# Fitting a minibinder to a HicA toxin

The starting design is an 88-residue helical minibinder that lays its first two helices against a bacterial addiction module toxin of the HicA family. All structures and binding effects described here are computed, not measured in a laboratory.

Target sequence: MGRVGPLSSKEIELILTSKGFSLARQKGSHRVFRNNNGNIVVVPQSKSIPPGTIASIIRQSNLPRSLFESPQP

Starting binder sequence: SEAEREERKARGYATLNKLKQAAFAFEEAAKRKGKLTPRVERIVDQAFDKAIKFLDQIDNDDTPQADLDRTANEAIALLEQLRRLVGN

Backbone model:
Amino acid sequence: MGRVGPLSSKEIELILTSKGFSLARQKGSHRVFRNNNGNIVVVPQSKSIPPGTIASIIRQSNLPRSLFESPQP
Amino acid sequence: SEAEREERKARGYATLNKLKQAAFAFEEAAKRKGKLTPRVERIVDQAFDKAIKFLDQIDNDDTPQADLDRTANEAIALLEQLRRLVGN
């Protein structure tokens, strides 16, 4: 199983946009993304988002965990 | 148990998705109907603030169910205000 995070919010947002999410709303230090399926993801703005928060983002996005993992050696 | 924690999170995320979708839908309807007044904007912002709080509570395994229920009910009350001000 590959390692998840930490990742920056910029890196997470690049993954989301590559998979059809777009920015729908900004709320202070949070950005809210949506895709065409109605999935909605709240991303805190940070240079280092811990793995637990990334797990929450994965759940909200309904995207595969592997998109957020390092490759295994 | 791990299964109970995962079931609670699954129910929480389903509720969260409904709250987020409703808030966006009312904002879109308000724009379409010319009803995006400062009052409606503030209530939409408040609904999203409660949704973000609810998300943080779901992700904290120690949050009492009563706190989850309270936050969800607060978000629902804000959405009911939006329904009255904007319509469906």

The site spans target strand residues from A24 to V42 and the helical S56, R59 and Q60. Binder F24 rests on target A24, V32, R34 and I40, while acidic binder side chains pair with target R25, K27, R34 and R59. Each trial modifies the parent sequence, meaning the best design so far, and is judged against it.

## Trial 1

Binder E27, in helix 1, forms a salt bridge with target R25. Would you keep a variant with E to S at position 27, or drop it?

Drop it; predicted binding suffers. The variant has no reliable placement on the target, probably because serine is too short and lacks the charge to hold the arginine.

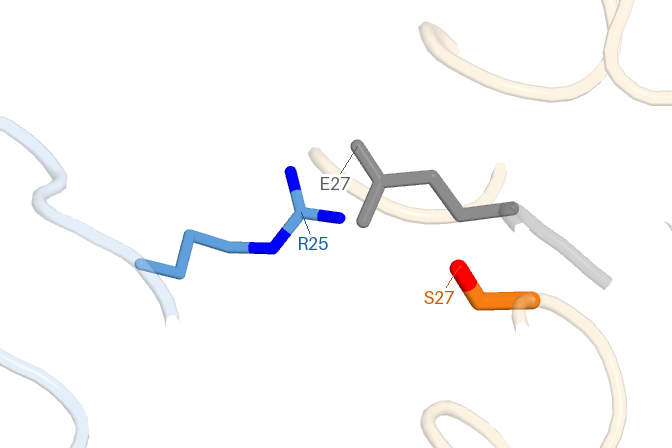
E to S at position 27 beside target R25, with the old side chain gray, the new one orange and the target blue. Here and below, any dashes link polar atoms that lie close in one sampled model; a bond that most other predictions lack is treated as absent in the text.

## Trial 2

Binder D59, in helix 2, hydrogen-bonds to target S56. With D to Q at position 59, would the complex be more or less stable?

About equally stable in the model, so the parent stays. Glutamine makes the same hydrogen bond, suggesting that a negative charge is optional here.

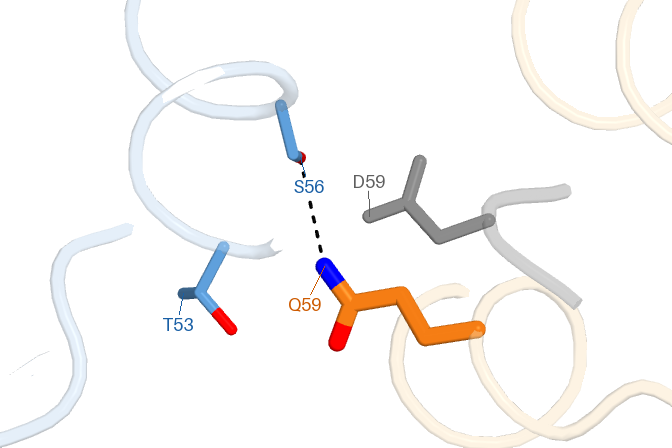
D to Q at position 59, with target T53 and S56.

## Trial 3

Binder E6 (helix 1) pairs with target R59. Binder D45 (helix 2) forms salt bridges with target R25 and K27, plus a backbone hydrogen bond to K27. How does E to R at position 6, together with D to Y at position 45, look for binding?

Poor; predicted binding deteriorates, and the pair is dropped. The docking becomes uncertain. Both substitutions remove acids facing positive charges, but their effects cannot be separated.

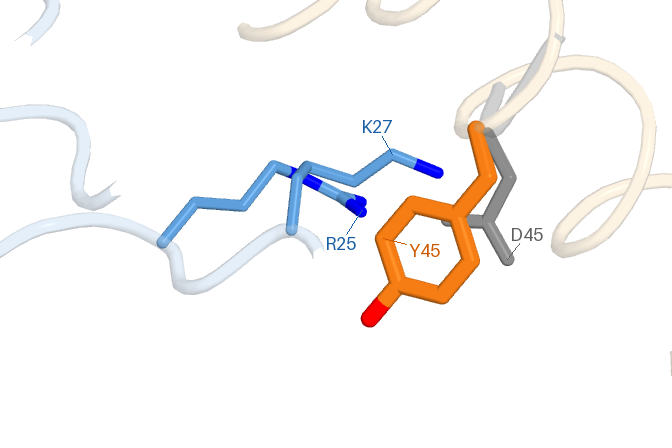
D to Y at position 45 near target R25 and K27, with the variant laid onto the earlier design's pose.

## Trial 4

Binder D45 still pairs with target R25 and K27. Would you keep or drop D to K at position 45 alone?

Drop it; binding is predicted to weaken, and no dependable pose emerges. Lysine likely turns attraction into repulsion at this basic patch.

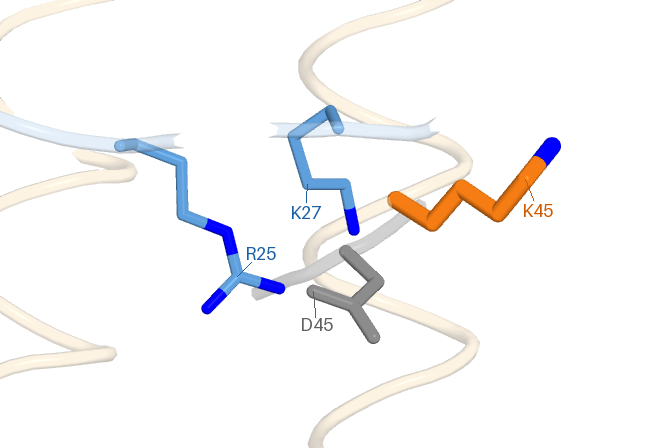
D to K at position 45, with target R25 and K27.

## Trial 5

Binder A14, in helix 1, has no lasting contact with the target. Would A to P at position 14 make the complex more or less stable?

More stable, by prediction, and the variant becomes the parent sequence. Proline has no lasting contact either, but binder I52 now packs against target V42. Proline often bends a helix and might adjust the fit, though the contacts leave the cause open.

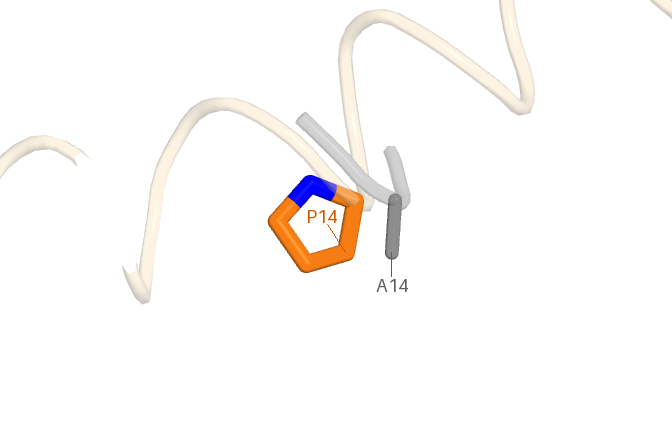
A to P at position 14, with no target residue close enough to draw.

## Trial 6

Binder D56, in helix 2, only grazes target H30. How does D to A at position 56 look for binding?

Poor; modelled binding declines, so D56 stays. The variant cannot be placed with confidence. So faint a contact hardly explains this, although an acid may suit the generally basic surface.

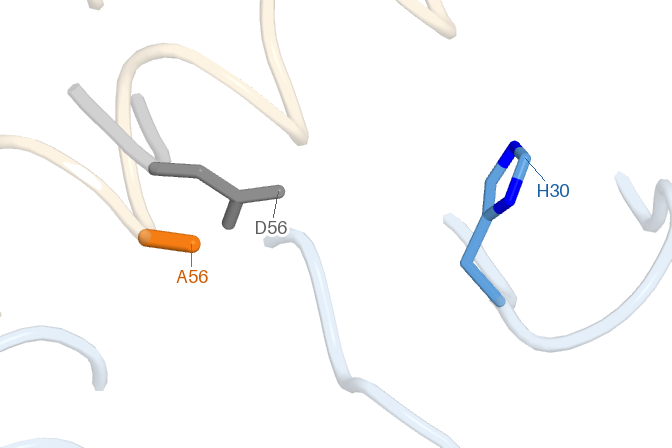
D to A at position 56, with target H30.

## Trial 7

Binder F48, in helix 2, lies against target R25. Would you keep or drop F to S at position 48?

Drop it; predicted binding suffers badly, with no trustworthy pose. Arginine's long stem offers a nonpolar surface that a small, polar serine probably cannot cover.

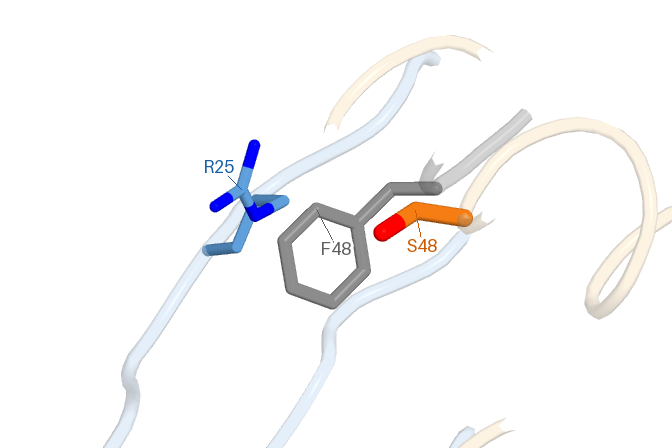
F to S at position 48, with target R25.

## Trial 8

Beside binder F48 and its contact with target R25, binder D49 forms a salt bridge with target K27. With F to L at position 48 and D to G at position 49, would the complex be more or less stable?

More stable in the model, and both substitutions carry forward. Leucine still packs on R25, glycine merely brushes K27, and binder D56 gains a hydrogen bond to target H30. The helix may settle differently, but this trial cannot credit either substitution alone.

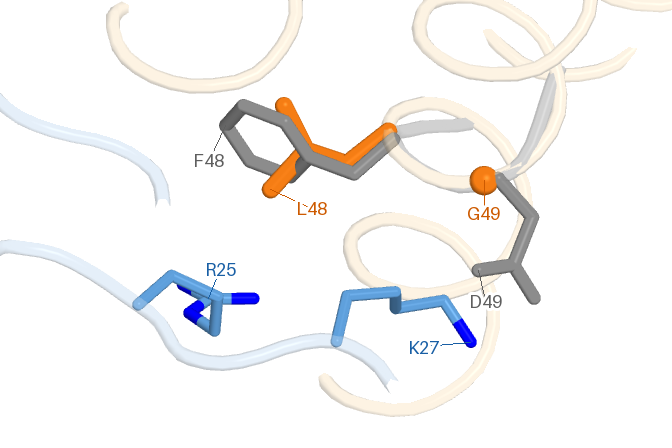
F to L at position 48 and D to G at position 49, with target R25 and K27.

## Trial 9

Binder E80, in helix 3, makes no consistent target contact. How does E to R at position 80 look for binding?

Unremarkable, with predicted binding essentially unchanged; the parent stays. Arginine also remains clear of the target, which probably makes the charge reversal harmless.

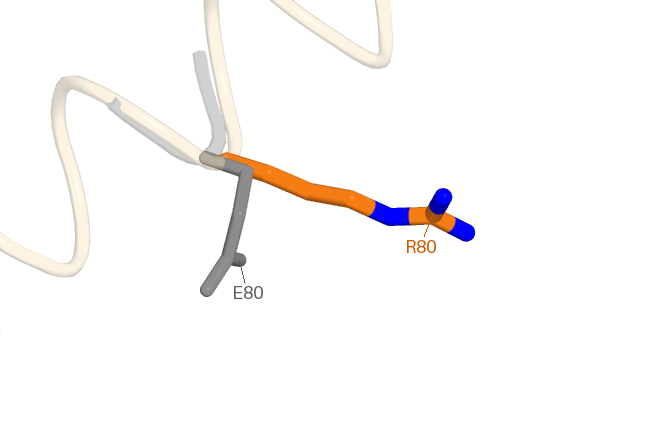
E to R at position 80, with no target residue near enough to show.

## Trial 10

Binder K20, in helix 1, packs on target I40 and hydrogen-bonds to its backbone and to target Q60. Would you keep or drop K to L at position 20?

Keep it; predicted binding improves greatly, giving a new parent sequence. Leucine gives up the hydrogen bonds but still packs on I40. Binder Y13 gains packing on target Q60, binder Q21 packs on I40, and binder N17 bonds to the target G38 backbone, while binder I52 leaves target V42. Leucine likely suits this nonpolar spot because it avoids the cost of burying a charge.

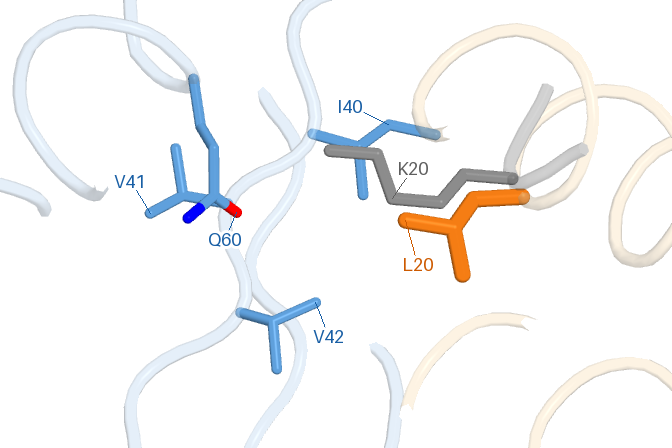
K to L at position 20, with target I40, V41, V42 and Q60.

## Trial 11

Binder L48 rests on target R25. Would reverting L to F at position 48 make the complex more or less stable?

About equally stable, as computed, so leucine stays. Phenylalanine covers R25 too; binder D45 regains its salt bridge with R25, while binder D56 loses its bond to target H30. Either hydrophobic residue seems to serve, hinting that G49 supplied the gain in trial 8, though the parent has since changed.

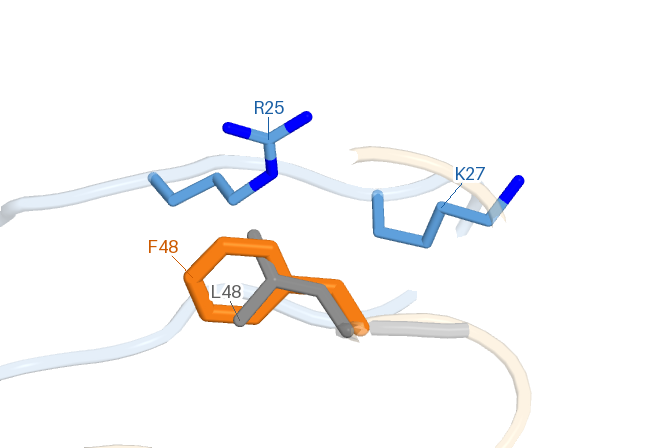
L to F at position 48, with target R25 and K27.

## Trial 12

Binder F54, in helix 2, has no regular contact with the target. How does F to L at position 54 look for binding?

Very poor; predicted binding deteriorates sharply, and F54 stays. Leucine makes no regular contact either, yet binder L16 loses its packing on target Q60. The ring may brace the binder's own helices, an effect that target contacts cannot confirm.

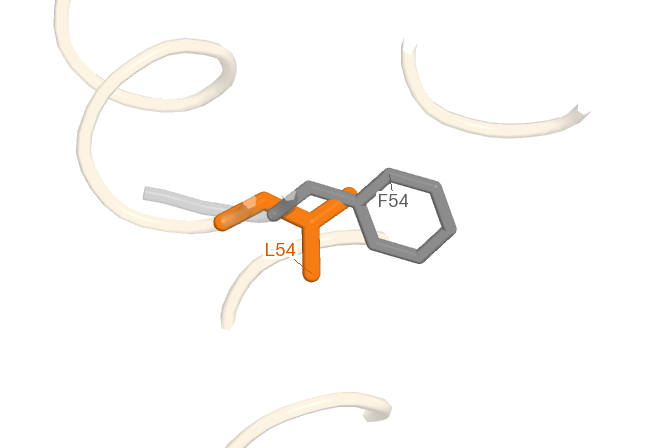
F to L at position 54, with no target residue close enough to draw.

## Trial 13

Binder E80 remains away from the interface, now in a parent carrying L20. Would you keep or drop E to R at position 80?

Either way; predicted binding hardly shifts, and the parent is retained. Arginine again finds no stable partner on the target.

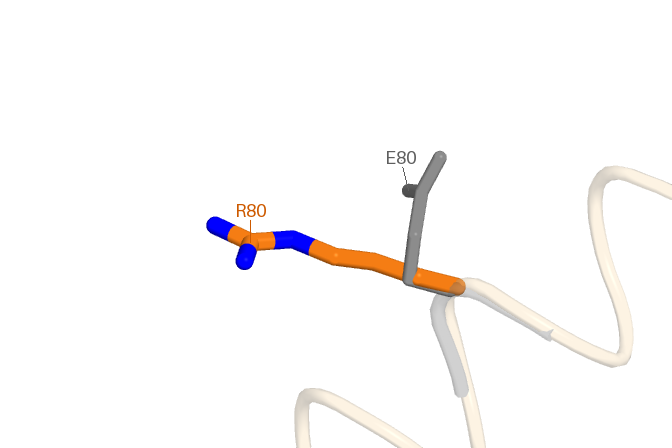
E to R at position 80, with no target residue in range to show.

## Trial 14

In this parent, binder D45 packs on target K27 and forms a salt bridge with it. Would D to W at position 45 make the complex more or less stable?

Less stable in the model, so it is dropped. Tryptophan keeps the packing but loses the salt bridge. As with the other replacements here, the missing negative charge is the likely cost.

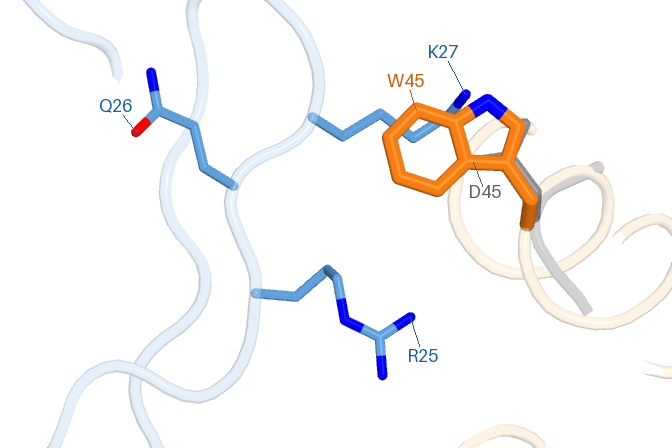
D to W at position 45, with target R25, Q26 and K27.

## Trial 15

In helix 2, binder V44 lightly touches target R25, and binder D59 hydrogen-bonds to target S56. How does V to I at position 44, with D to N at position 59, look for binding?

Very poor; computed binding falls steeply, and neither is kept. Isoleucine still just touches R25, but asparagine loses hold of S56. Binder Y13 also loses its packing on target Q60, and binder N17 its bond to target G38. Since glutamine was tolerated at 59, lost charge alone is an unlikely explanation; either substitution could be responsible.

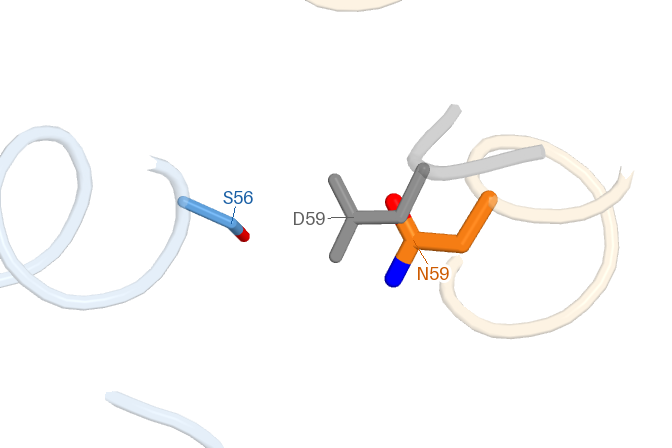
D to N at position 59, with target S56.

## Trial 16

Binder F24, in helix 1, packs on target A24, R25, V32, R34 and I40. Would you keep or drop F to Y at position 24?

Drop it; predicted binding suffers heavily. Tyrosine retains only A24 and R34. Binder L20 picks up target V42, but the binder's Y13 and N17 lose their respective contacts with target Q60 and G38. The added hydroxyl probably fits badly in this largely nonpolar patch.

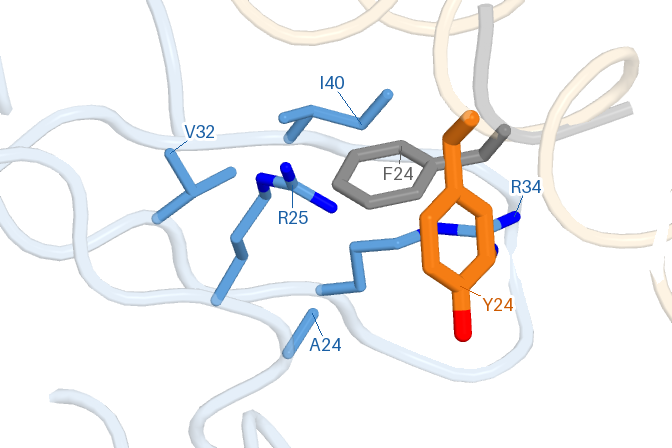
F to Y at position 24, with target A24, R25, V32, R34 and I40.

## Trial 17

Binder F24 still covers that patch around target V32 and I40. Would F to H at position 24 make the complex more or less stable?

Much less stable, by prediction, so F24 stays. Histidine hydrogen-bonds to target R34 and packs on R34 and I40, but leaves A24, R25 and V32. Binder E6 also loses its salt bridge with target R59. As with tyrosine, a more polar ring seems a poor match.

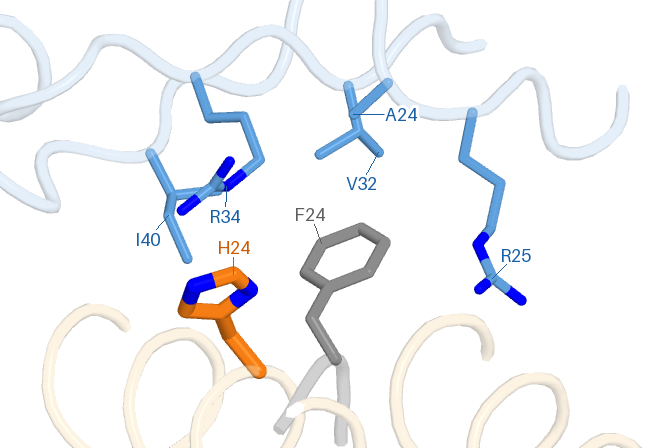
F to H at position 24, with target A24, R25, V32, R34 and I40.

## Trial 18

Binder Q21, in helix 1, hydrogen-bonds to the target G38 backbone and packs on target I40. How does Q to Y at position 21 look for binding?

Unremarkable, with modelled binding about the same; the parent stays. Tyrosine packs on G38 and I40, perhaps offsetting the lost backbone bond. Binder D56 also loses its bond to target H30.

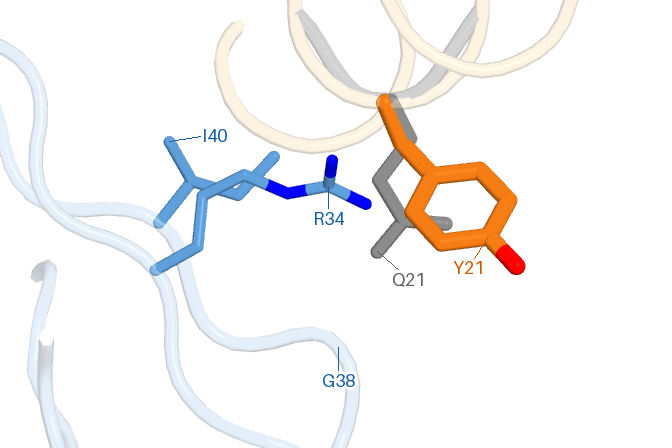
Q to Y at position 21, with target R34, G38 and I40.

## What this target wants from a binder

The best design comes from trial 10 and carries P14, L20, L48 and G49. Its modelled interface is confident, and its predicted binding is far better than the starting design's.

Final binder sequence: SEAEREERKARGYPTLNKLLQAAFAFEEAAKRKGKLTPRVERIVDQALGKAIKFLDQIDNDDTPQADLDRTANEAIALLEQLRRLVGN

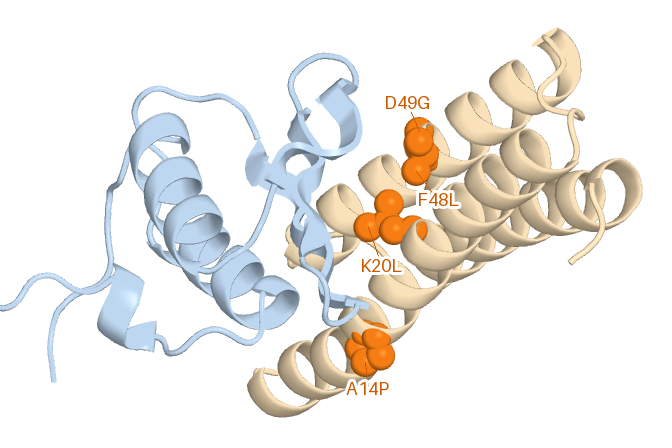
The final complex, with the target pale blue, the binder pale orange and the side chains that differ from the start as orange spheres.

The predictions favor a nonpolar center: phenylalanine at binder position 24 over target V32 and I40, leucine at 20 against I40, and leucine or phenylalanine at 48 against target R25. Around it, they favor acids at binder positions 27 and 45, facing target R25 and K27, and a hydrogen-bonding partner for target S56 at 59, either aspartate or glutamine. Binder E6, Y13, E28, I52 and L55 also line the interface, though none is tested alone.

The predictions further support binder P14, F54 and D56, for reasons the contacts do not settle, and G49 as introduced alongside L48. Binder positions 21 and 80 tolerate the substitutions tried. The changes to avoid are polar rings at 24, serine at 27 or 48, loss of the acid at 45 or 56, leucine at 54, and the combination of I44 with N59.